The target is an isopenicillin N synthase-like Fe(2+) 2OG dioxygenase domain-containing protein from Aspergillaceae.

Target sequence: MSAKLPLISPYNPIPEGLVSELKAALYRFGAFRLAAPETTQRRHDAAREFFRLPVAAKADITGYSPFASERVRGRTEIPKESIYFFRNGAESKYPKGPSYNLYRSVKCLHEEWTPIRLHLLKTMSQALDANVHLTGTTLLDSVTIGVHYYDSQSLPDRSAYFSPPHMDSGTLTVLFRSHDETDGLEIADLETTKKQDSEGVGSEASFIPVPTLGDGMPEVVVFAGTRLQRLLGRDRVRACVHRVRGPGPEGHDSSGVRRLSIAMFCAPSVPSIAPLSSAS

Starting minibinder sequence: MKTLEEFFKEYLDEVLEEDDEDFDDDEFYDYLFLALRIYASSHGTPVTSDSYEEMYKLADEYIERYKSR

Predicted structure:
């Protein structure tokens, strides 16, 4: 059973018939879908090229996060490596080749999505009747793009999840999925859940797969974060509790299961601390 | 020269002064994660598993202090 997530235009005003569906989805799941620009496949290809580099070639690249170094809530190791890009990252920090190609691709994605992020804020304001709280704010001014590569075979003890249940802490996360319709992304149905955090949700929640558009088209999913939930209250919007399912249980042969995702983490800027990657 | 720990403390003090409402535990980890990236970028140093361990230790210390106020 798949989640009932409305598909929103990244450019056009929301049709009146979708407003109530978007409102309901933000309350029930903390999530909705966007029609992706056709260029997102190139970003995933550039990311795969980067992650094929030997570990020694990646270790010193600006923004690189070593495999299994990140933990959900400081406790649960995530079997992934990542590279993170700030909006103003300095081009000179990326040697020619796969890291440079990925940097350029992510920079283009960042630029393409600047007006789209403003459109999302306006659209959500309309659906949540929250114009006073959302319009003219800096809620999406801090943007970090994380490129994540998961590999369950690299850990001694495989887990059922590439990433256990969690919420994102910012305002919004924009997730750029590959065309792989079985990428393991699932979200909690918060109408059936008594607890929202990852420590309580896994035993009582119904997690359902995020639907795809099919046919290999890239898809974009938007998650509400805890900052947005706190600003507007749980009666309007709930932070999306999501997980990434790994290989199936015993008897499922998905050898070498690897997953790639690109996430744009949007949050308010902290006035005294701006992204420093371009300034250094 | 400012240490990673000193930078984290400066960063968190600024964030906490601006945000006087309930601060979710996940937000501490995310703010320190961002601070770690800013620090590493500014100093031209790689992020390592040891960097993360230091970050998580400090996050736990600040969460405990904040929630006990």
């Amino acid at each position: 059973m798949s989640a009932k997530l409305p598909l929103i235009s990244p450019y056009n005003p929301i049709p009146e018939g979708l407003v109530s569906e978007l409102k309901a989805a933000l309350y029930r799941f903390g999530a909705f879908r966007l029609a992706a620009p056709e260029t997102t496949q190139r970003r995933h290809d550039a990311a795969r090229e980067f992650f094929r580099l030997p570990v020694a070639a990646k270790a010193d690249i600006t923004g690189y996060s070593p495999f299994a170094s990140e933990r959900v809530r400081g406790r649960t190791e995530i079997p992934k490596e990542s590279i993170y890009f700030f909006r103003n990252g300095a081009e000179s920090k990326y040697p020619k080749g796969p890291s440079y190609n990925l940097y350029r691709s992510v920079k283009c994605l960042h630029e393409e999505w600047t007006p789209i992020r403003l459109h999302l804020l306006k659209t959500m304001s309309q659906a949540l009747d929250a114009n006073v709280h959302l319009t003219g704010t800096t809620l999406l001014d801090s943007v970090t793009i994380g490129v994540h590569y998961y590999d369950s075979q690299s850990l001694p003890d495989r887990s059922a999840y590439f990433s256990p249940p969690h919420m994102d802490s910012g305002t919004l996360t924009v997730l750029f999925r590959s065309h792989d319709e079985t990428d393991g992304l699932e979200i909690a149905d918060l109408e059936t859940t008594k607890k929202q955090d990852s420590e309580g949700v896994g035993s009582e929640a119904s997690f359902i797969p995020v639907p795809t558009l099919g046919d290999g088209m890239p898809e974009v999913v938007v998650f509400a974060g805890t900052r947005l939930q706190r600003l507007l209250g749980r009666d309007r919007v709930r932070a999306c509790v999501h997980r990434v399912r790994g290989p199936g249980p015993e008897g499922h042969d998905s050898s070498g299961v690897r997953r790639l995702s690109i996430a744009m983490f949007c949050a308010p800027s902290v006035p005294s601390i701006a992204p420093l990657s371009s300034a250094s | 020269m400012k240490t990673l720990e000193e930078f984290f403390k400066e960063y968190l003090d600024e964030v906490l002064e601006e945000d006087d409402e309930d601060f979710d535990d996940d937000e501490f980890y995310d703010y320190l994660f961002l601070a770690l990236r800013i620090y590493a970028s500014s100093h031209g140093t790689p992020v390592t598993s040891d960097s993360y361990e230091e970050m998580y230790k400090l996050a736990d210390e600040y969460i405990e202090r904040y929630k006990s106020r």

All structures and binding changes described here are computational predictions, not experimental observations.

The first variant carries the binder mutations F33I and Y56F, and its predicted interaction loses a great deal of strength against the starting design. In that design, F33 in helix 2 rests against target E70 and Y84, while Y56 in helix 3 lies against target R71 and G74 and hydrogen-bonds to the R71 backbone. The variant cannot be placed reliably on the target. Losing an aromatic ring, a hydroxyl or both may be responsible. The starting design remains the parent, the best design so far on which the next variant is built.

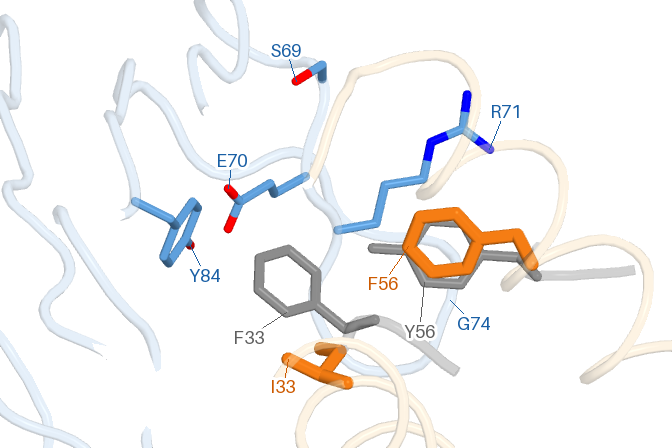
Binder mutations F33I and Y56F near target E70, R71, G74 and Y84, with old side chains in gray, new ones in orange and target residues in blue. Dashes in these pictures mark polar contacts in a single prediction; the text goes by what most predictions agree on, which may be fewer bonds.

In terms of predicted binding, D30L with S42L makes the binder inferior to the parent. Binder D30 hydrogen-bonds to both the backbone and the side chain of target S169, whereas binder S42 only grazes target L276. No dependable binding arrangement emerges with the two leucines, so the contacts cannot show which one is costly.

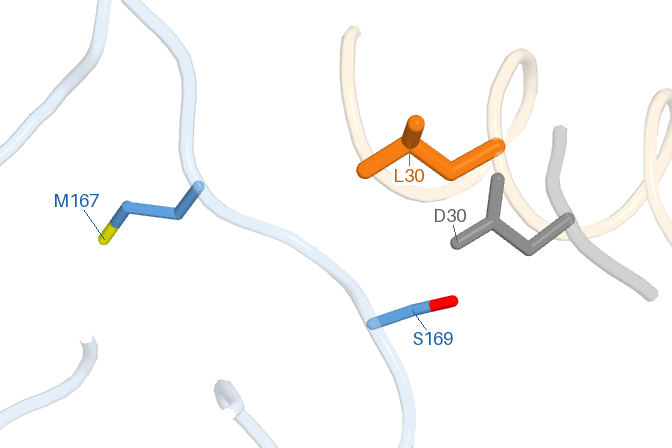
Binder mutation D30L beside target M167 and S169.

The S49K variant seems, in the model, to bind more strongly than the parent. The serine in helix 3 hardly reaches target S69, but the longer lysine settles against it. That added reach plausibly outweighs a lost contact between binder E14 and target S272. S49K is carried forward.

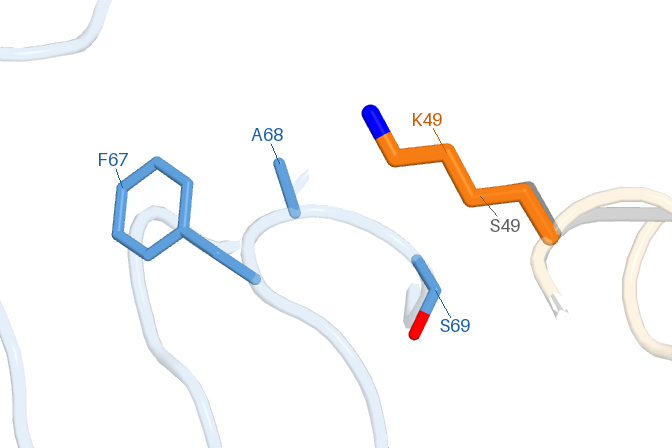
Binder mutation S49K beside target F67, A68 and S69.

Next comes I38E, and this binder is predicted to bind more weakly than the parent. In the parent, I38 in helix 2 has no lasting target contact. The glutamate meets target F86 and I273 and hydrogen-bonds to target S142, but the binder shifts. Among other losses, binder D19 gives up its salt bridge to target R227, and binder Y29 its hydrogen bond to the backbone of target R73. The local gains apparently fail to cover the losses elsewhere.

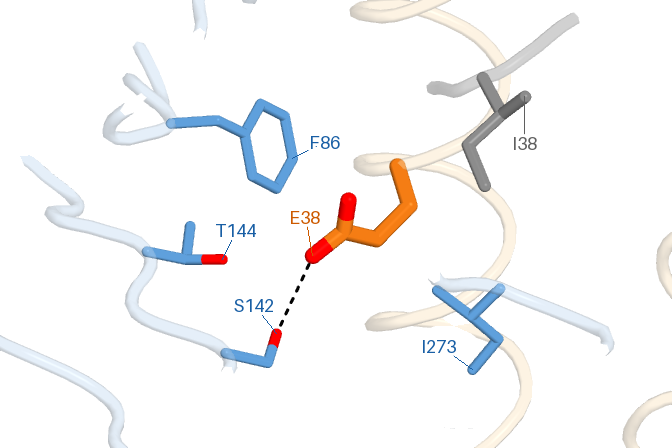
Binder mutation I38E among target F86, S142, T144 and I273.

For R37K with I38E, the computed binding outlook is likely negative. Binder R37 touches target F86 and hydrogen-bonds to the backbone of target Y64. Lysine lies against target Y84 and F86 without that bond, and binder E38 only brushes target I273. An acid with no charged partner may be a burden here, although the lysine's share is unresolved.

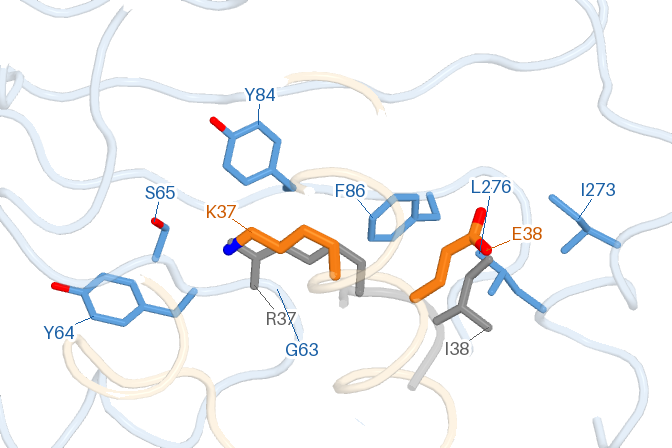
Binder mutations R37K and I38E with target Y64, Y84, F86 and I273.

Pairing Y31D with I38E boosts predicted affinity for the target. Binder Y31, in helix 2, leans on target V270, whereas the aspartate hydrogen-bonds to target S169 and forms a salt bridge with target R227, taking over from binder D19. Binder E38 rests on target F86. Since I38E alone sets this same parent back, the gain can be traced to Y31D, probably because a short acid suits the neighboring serine and arginine. Both mutations enter the parent.

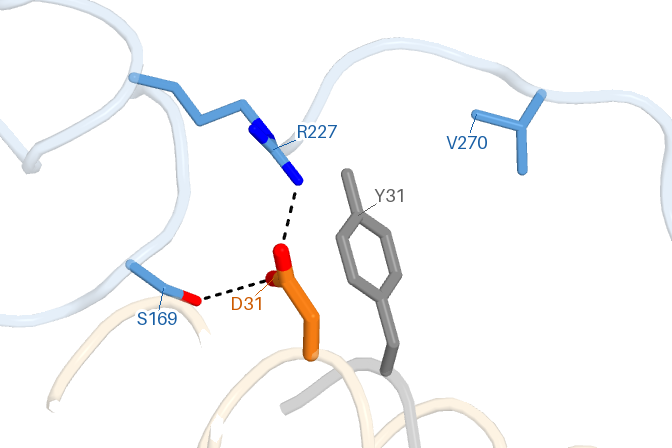
Binder mutation Y31D with target S169, R227 and V270.

With Y29E and L34M, both in helix 2, the modelled interaction is far weaker than the parent's. The ring of binder Y29 lies across target R73 and G74, and glutamate trades that packing for a hydrogen bond to the R73 backbone. Methionine keeps the leucine's contact with target T144 and adds target F265. However, the binder moves, breaking the salt bridge from its D31 to target R227 and the hydrogen bond from its S41 backbone to target K93. This displacement may explain the drop, and either mutation could cause it.

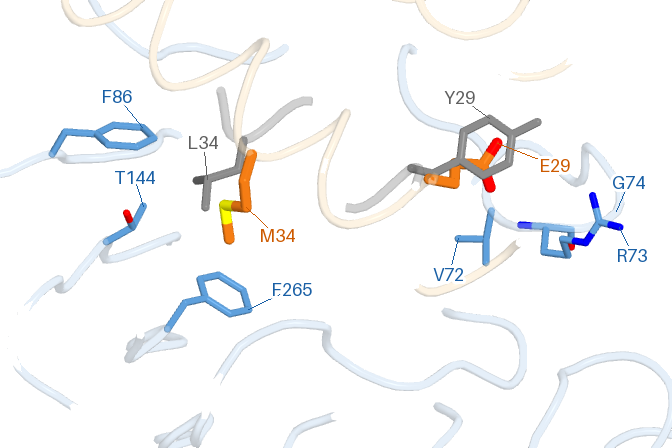
Binder mutations Y29E and L34M with target R73, G74, T144 and F265.

L34H together with V47L is expected to make the binder superior to the parent in binding the target. Histidine gives up the contact with target T144 and only skims target F86, while binder loop position 47 stays at the fringe of target Y64 and P66. Elsewhere, binder D30 gains a hydrogen bond to target S169 as binder E27 loses contact with that serine. These small changes do not clearly explain the improvement. Both mutations are kept.

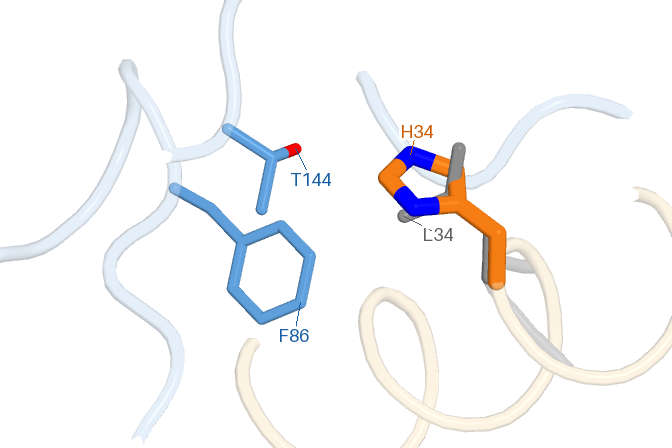
Binder mutation L34H near target F86 and T144.

The variant with E14R and D30L appears, by prediction, to bind about as strongly as the parent. Binder position 14, in helix 1, has no stable target contact with either side chain. Binder D30 hydrogen-bonds to target S169 but also sits near the like charge of target D168, and leucine nestles against both. Relief from repulsion and the added packing may offset the lost hydrogen bonds. The parent is retained.

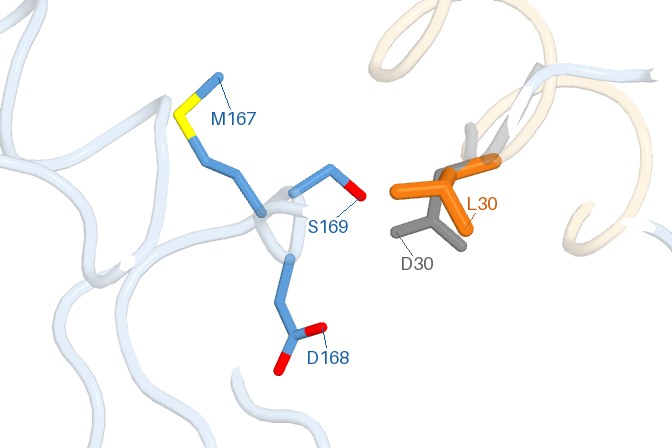
Binder mutation D30L beside target M167, D168 and S169.

The next variant combines S42T and T48S, and it is computed to bind more strongly than the parent. Binder S42 in helix 2 scarcely contacts target K93, while threonine, with its extra methyl group, fits against target P275. Binder loop position 48 stays in marginal contact with target P66. In addition, binder D26 gains packing against target H166 and a hydrogen bond to the backbone of target M167. The nonpolar contact with proline is a plausible contributor, but neither mutation is tested alone. Both are carried forward.

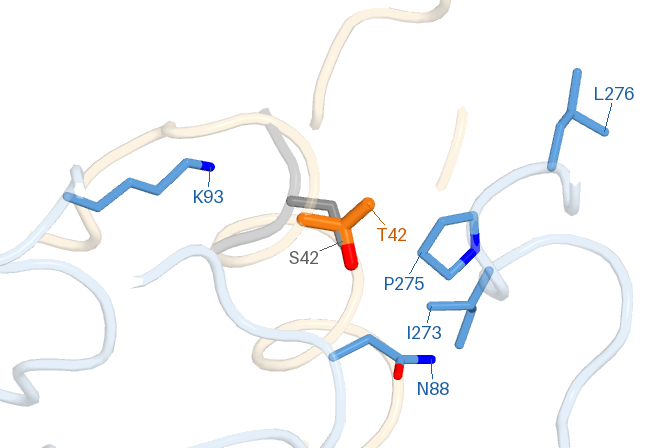
Binder mutation S42T near target K93, I273, P275 and L276.

The predicted binding outlook for Y29F with R37M is strongly negative. Phenylalanine preserves the packing against target R73 and G74. In this parent, binder R37 forms a salt bridge with target E70 and touches target Y84. Methionine contacts target G63, Y84 and F86 but cannot pair with the acid, and binder D25 also loses its salt bridge to target R75. New contacts elsewhere, including a salt bridge from binder E53 to target R71, apparently cannot compensate.

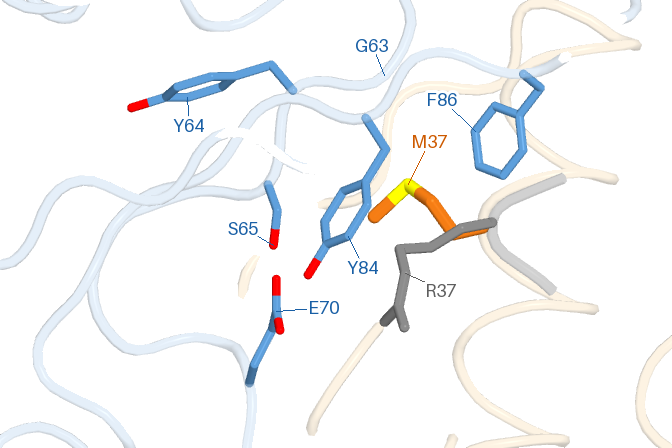
Binder mutation R37M among target G63, E70, Y84 and F86.

Combining Y29F with S41V leaves predicted affinity about where it is. Phenylalanine again keeps the tyrosine's contacts. Valine, in helix 2, adds target T62 while retaining the contact with target F86 and the hydrogen bond to target K93, which uses the binder's backbone and needs no serine hydroxyl. Because Y29F is tolerated here, R37M is the likelier cause of the preceding loss. The parent stays unchanged.

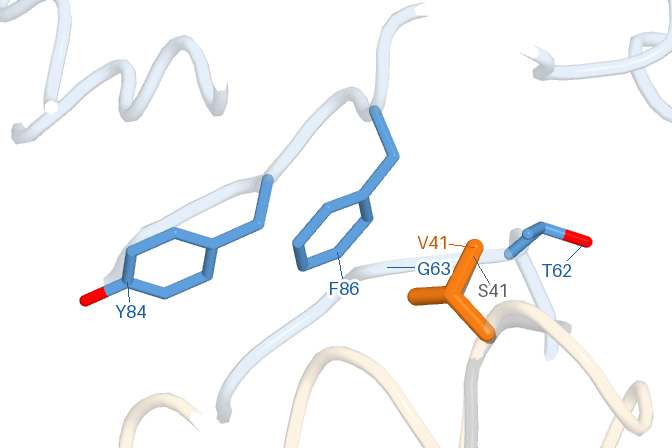
Binder mutation S41V near target T62, Y84 and F86.

The modelled interaction of the Y39F variant keeps roughly the strength of the parent's. Either ring at this helix 2 position rests against target I273, suggesting that the hydroxyl contributes little. The mutation is not adopted.

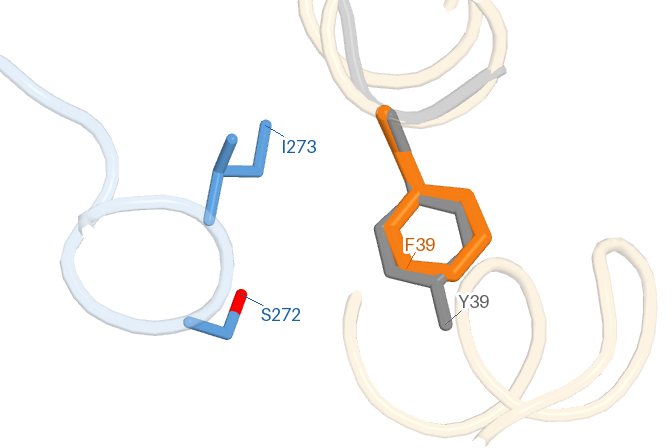
Binder mutation Y39F beside target S272 and I273.

In predicted binding, E17K with R37K puts the binder on par with the parent. Binder loop position 17 makes no persistent target contact before or after. Lysine at binder position 37 preserves the salt bridge to target E70, hydrogen-bonds to target Y84 and lies against target Y84 and F86. Set beside the methionine result, this suggests that positive charge matters more here than arginine's particular shape. Neither mutation is kept.

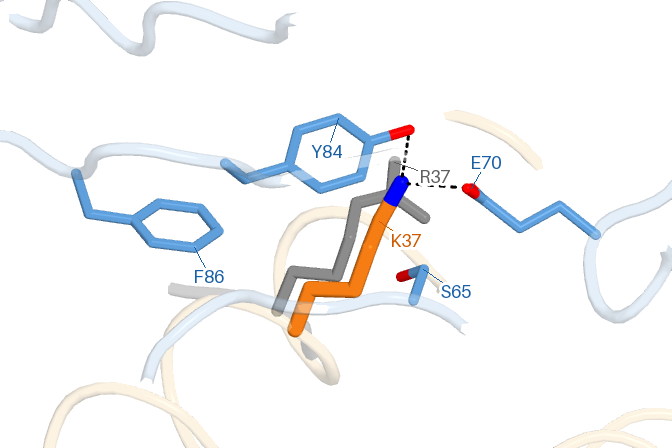
Binder mutation R37K among target S65, E70, Y84 and F86.

The best design overall carries Y31D, L34H, I38E, S42T, V47L, T48S and S49K. It is predicted to bind far better than the starting design, with a confidently modelled interface.

Final sequence: MKTLEEFFKEYLDEVLEEDDEDFDDDEFYDDLFHALREYASTHGTPLSKDSYEEMYKLADEYIERYKSR

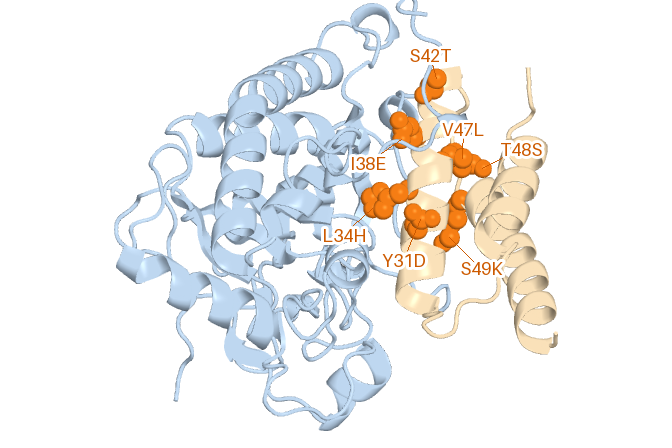
The whole final complex, with the target in pale blue, the binder in pale orange and the side chains that differ from the start as orange spheres.

The predictions favor a binder whose helix 2 carries most of the interface, beginning with an acidic stretch. Binder D25, E27 and D31 pair with target R75, R230 and R227, respectively, and binder D26 hydrogen-bonds to target S198 and the backbone of target M167. Of these acids, D31 has the most direct support. Binder position 30, close to target D168, appears to accept either aspartate or leucine. Further along, the favored binder has a positive side chain at 37 for target E70, with arginine and lysine both serving in the final setting.

Around these charges, the favored design places aromatic rings at binder position 29, against target R73 and G74, and at 39, against target I273, and neither seems to need a hydroxyl. It also has a threonine at 42 against target P275. In helix 3, lysine at 49 reaches target S69, while binder Y52 and Y56 hold the target loop around E70 and R71. Binder H34, E38, L47 and S48 arrive in paired changes and have no demonstrated benefit of their own.

The predictions argue against removing the charge at binder position 37, introducing E38 without D31, and making the paired changes F33I with Y56F, Y29E with L34M, or D30L with S42L. They also disfavor new local contacts that come at the price of shifting the binder and losing its salt bridge to target R227.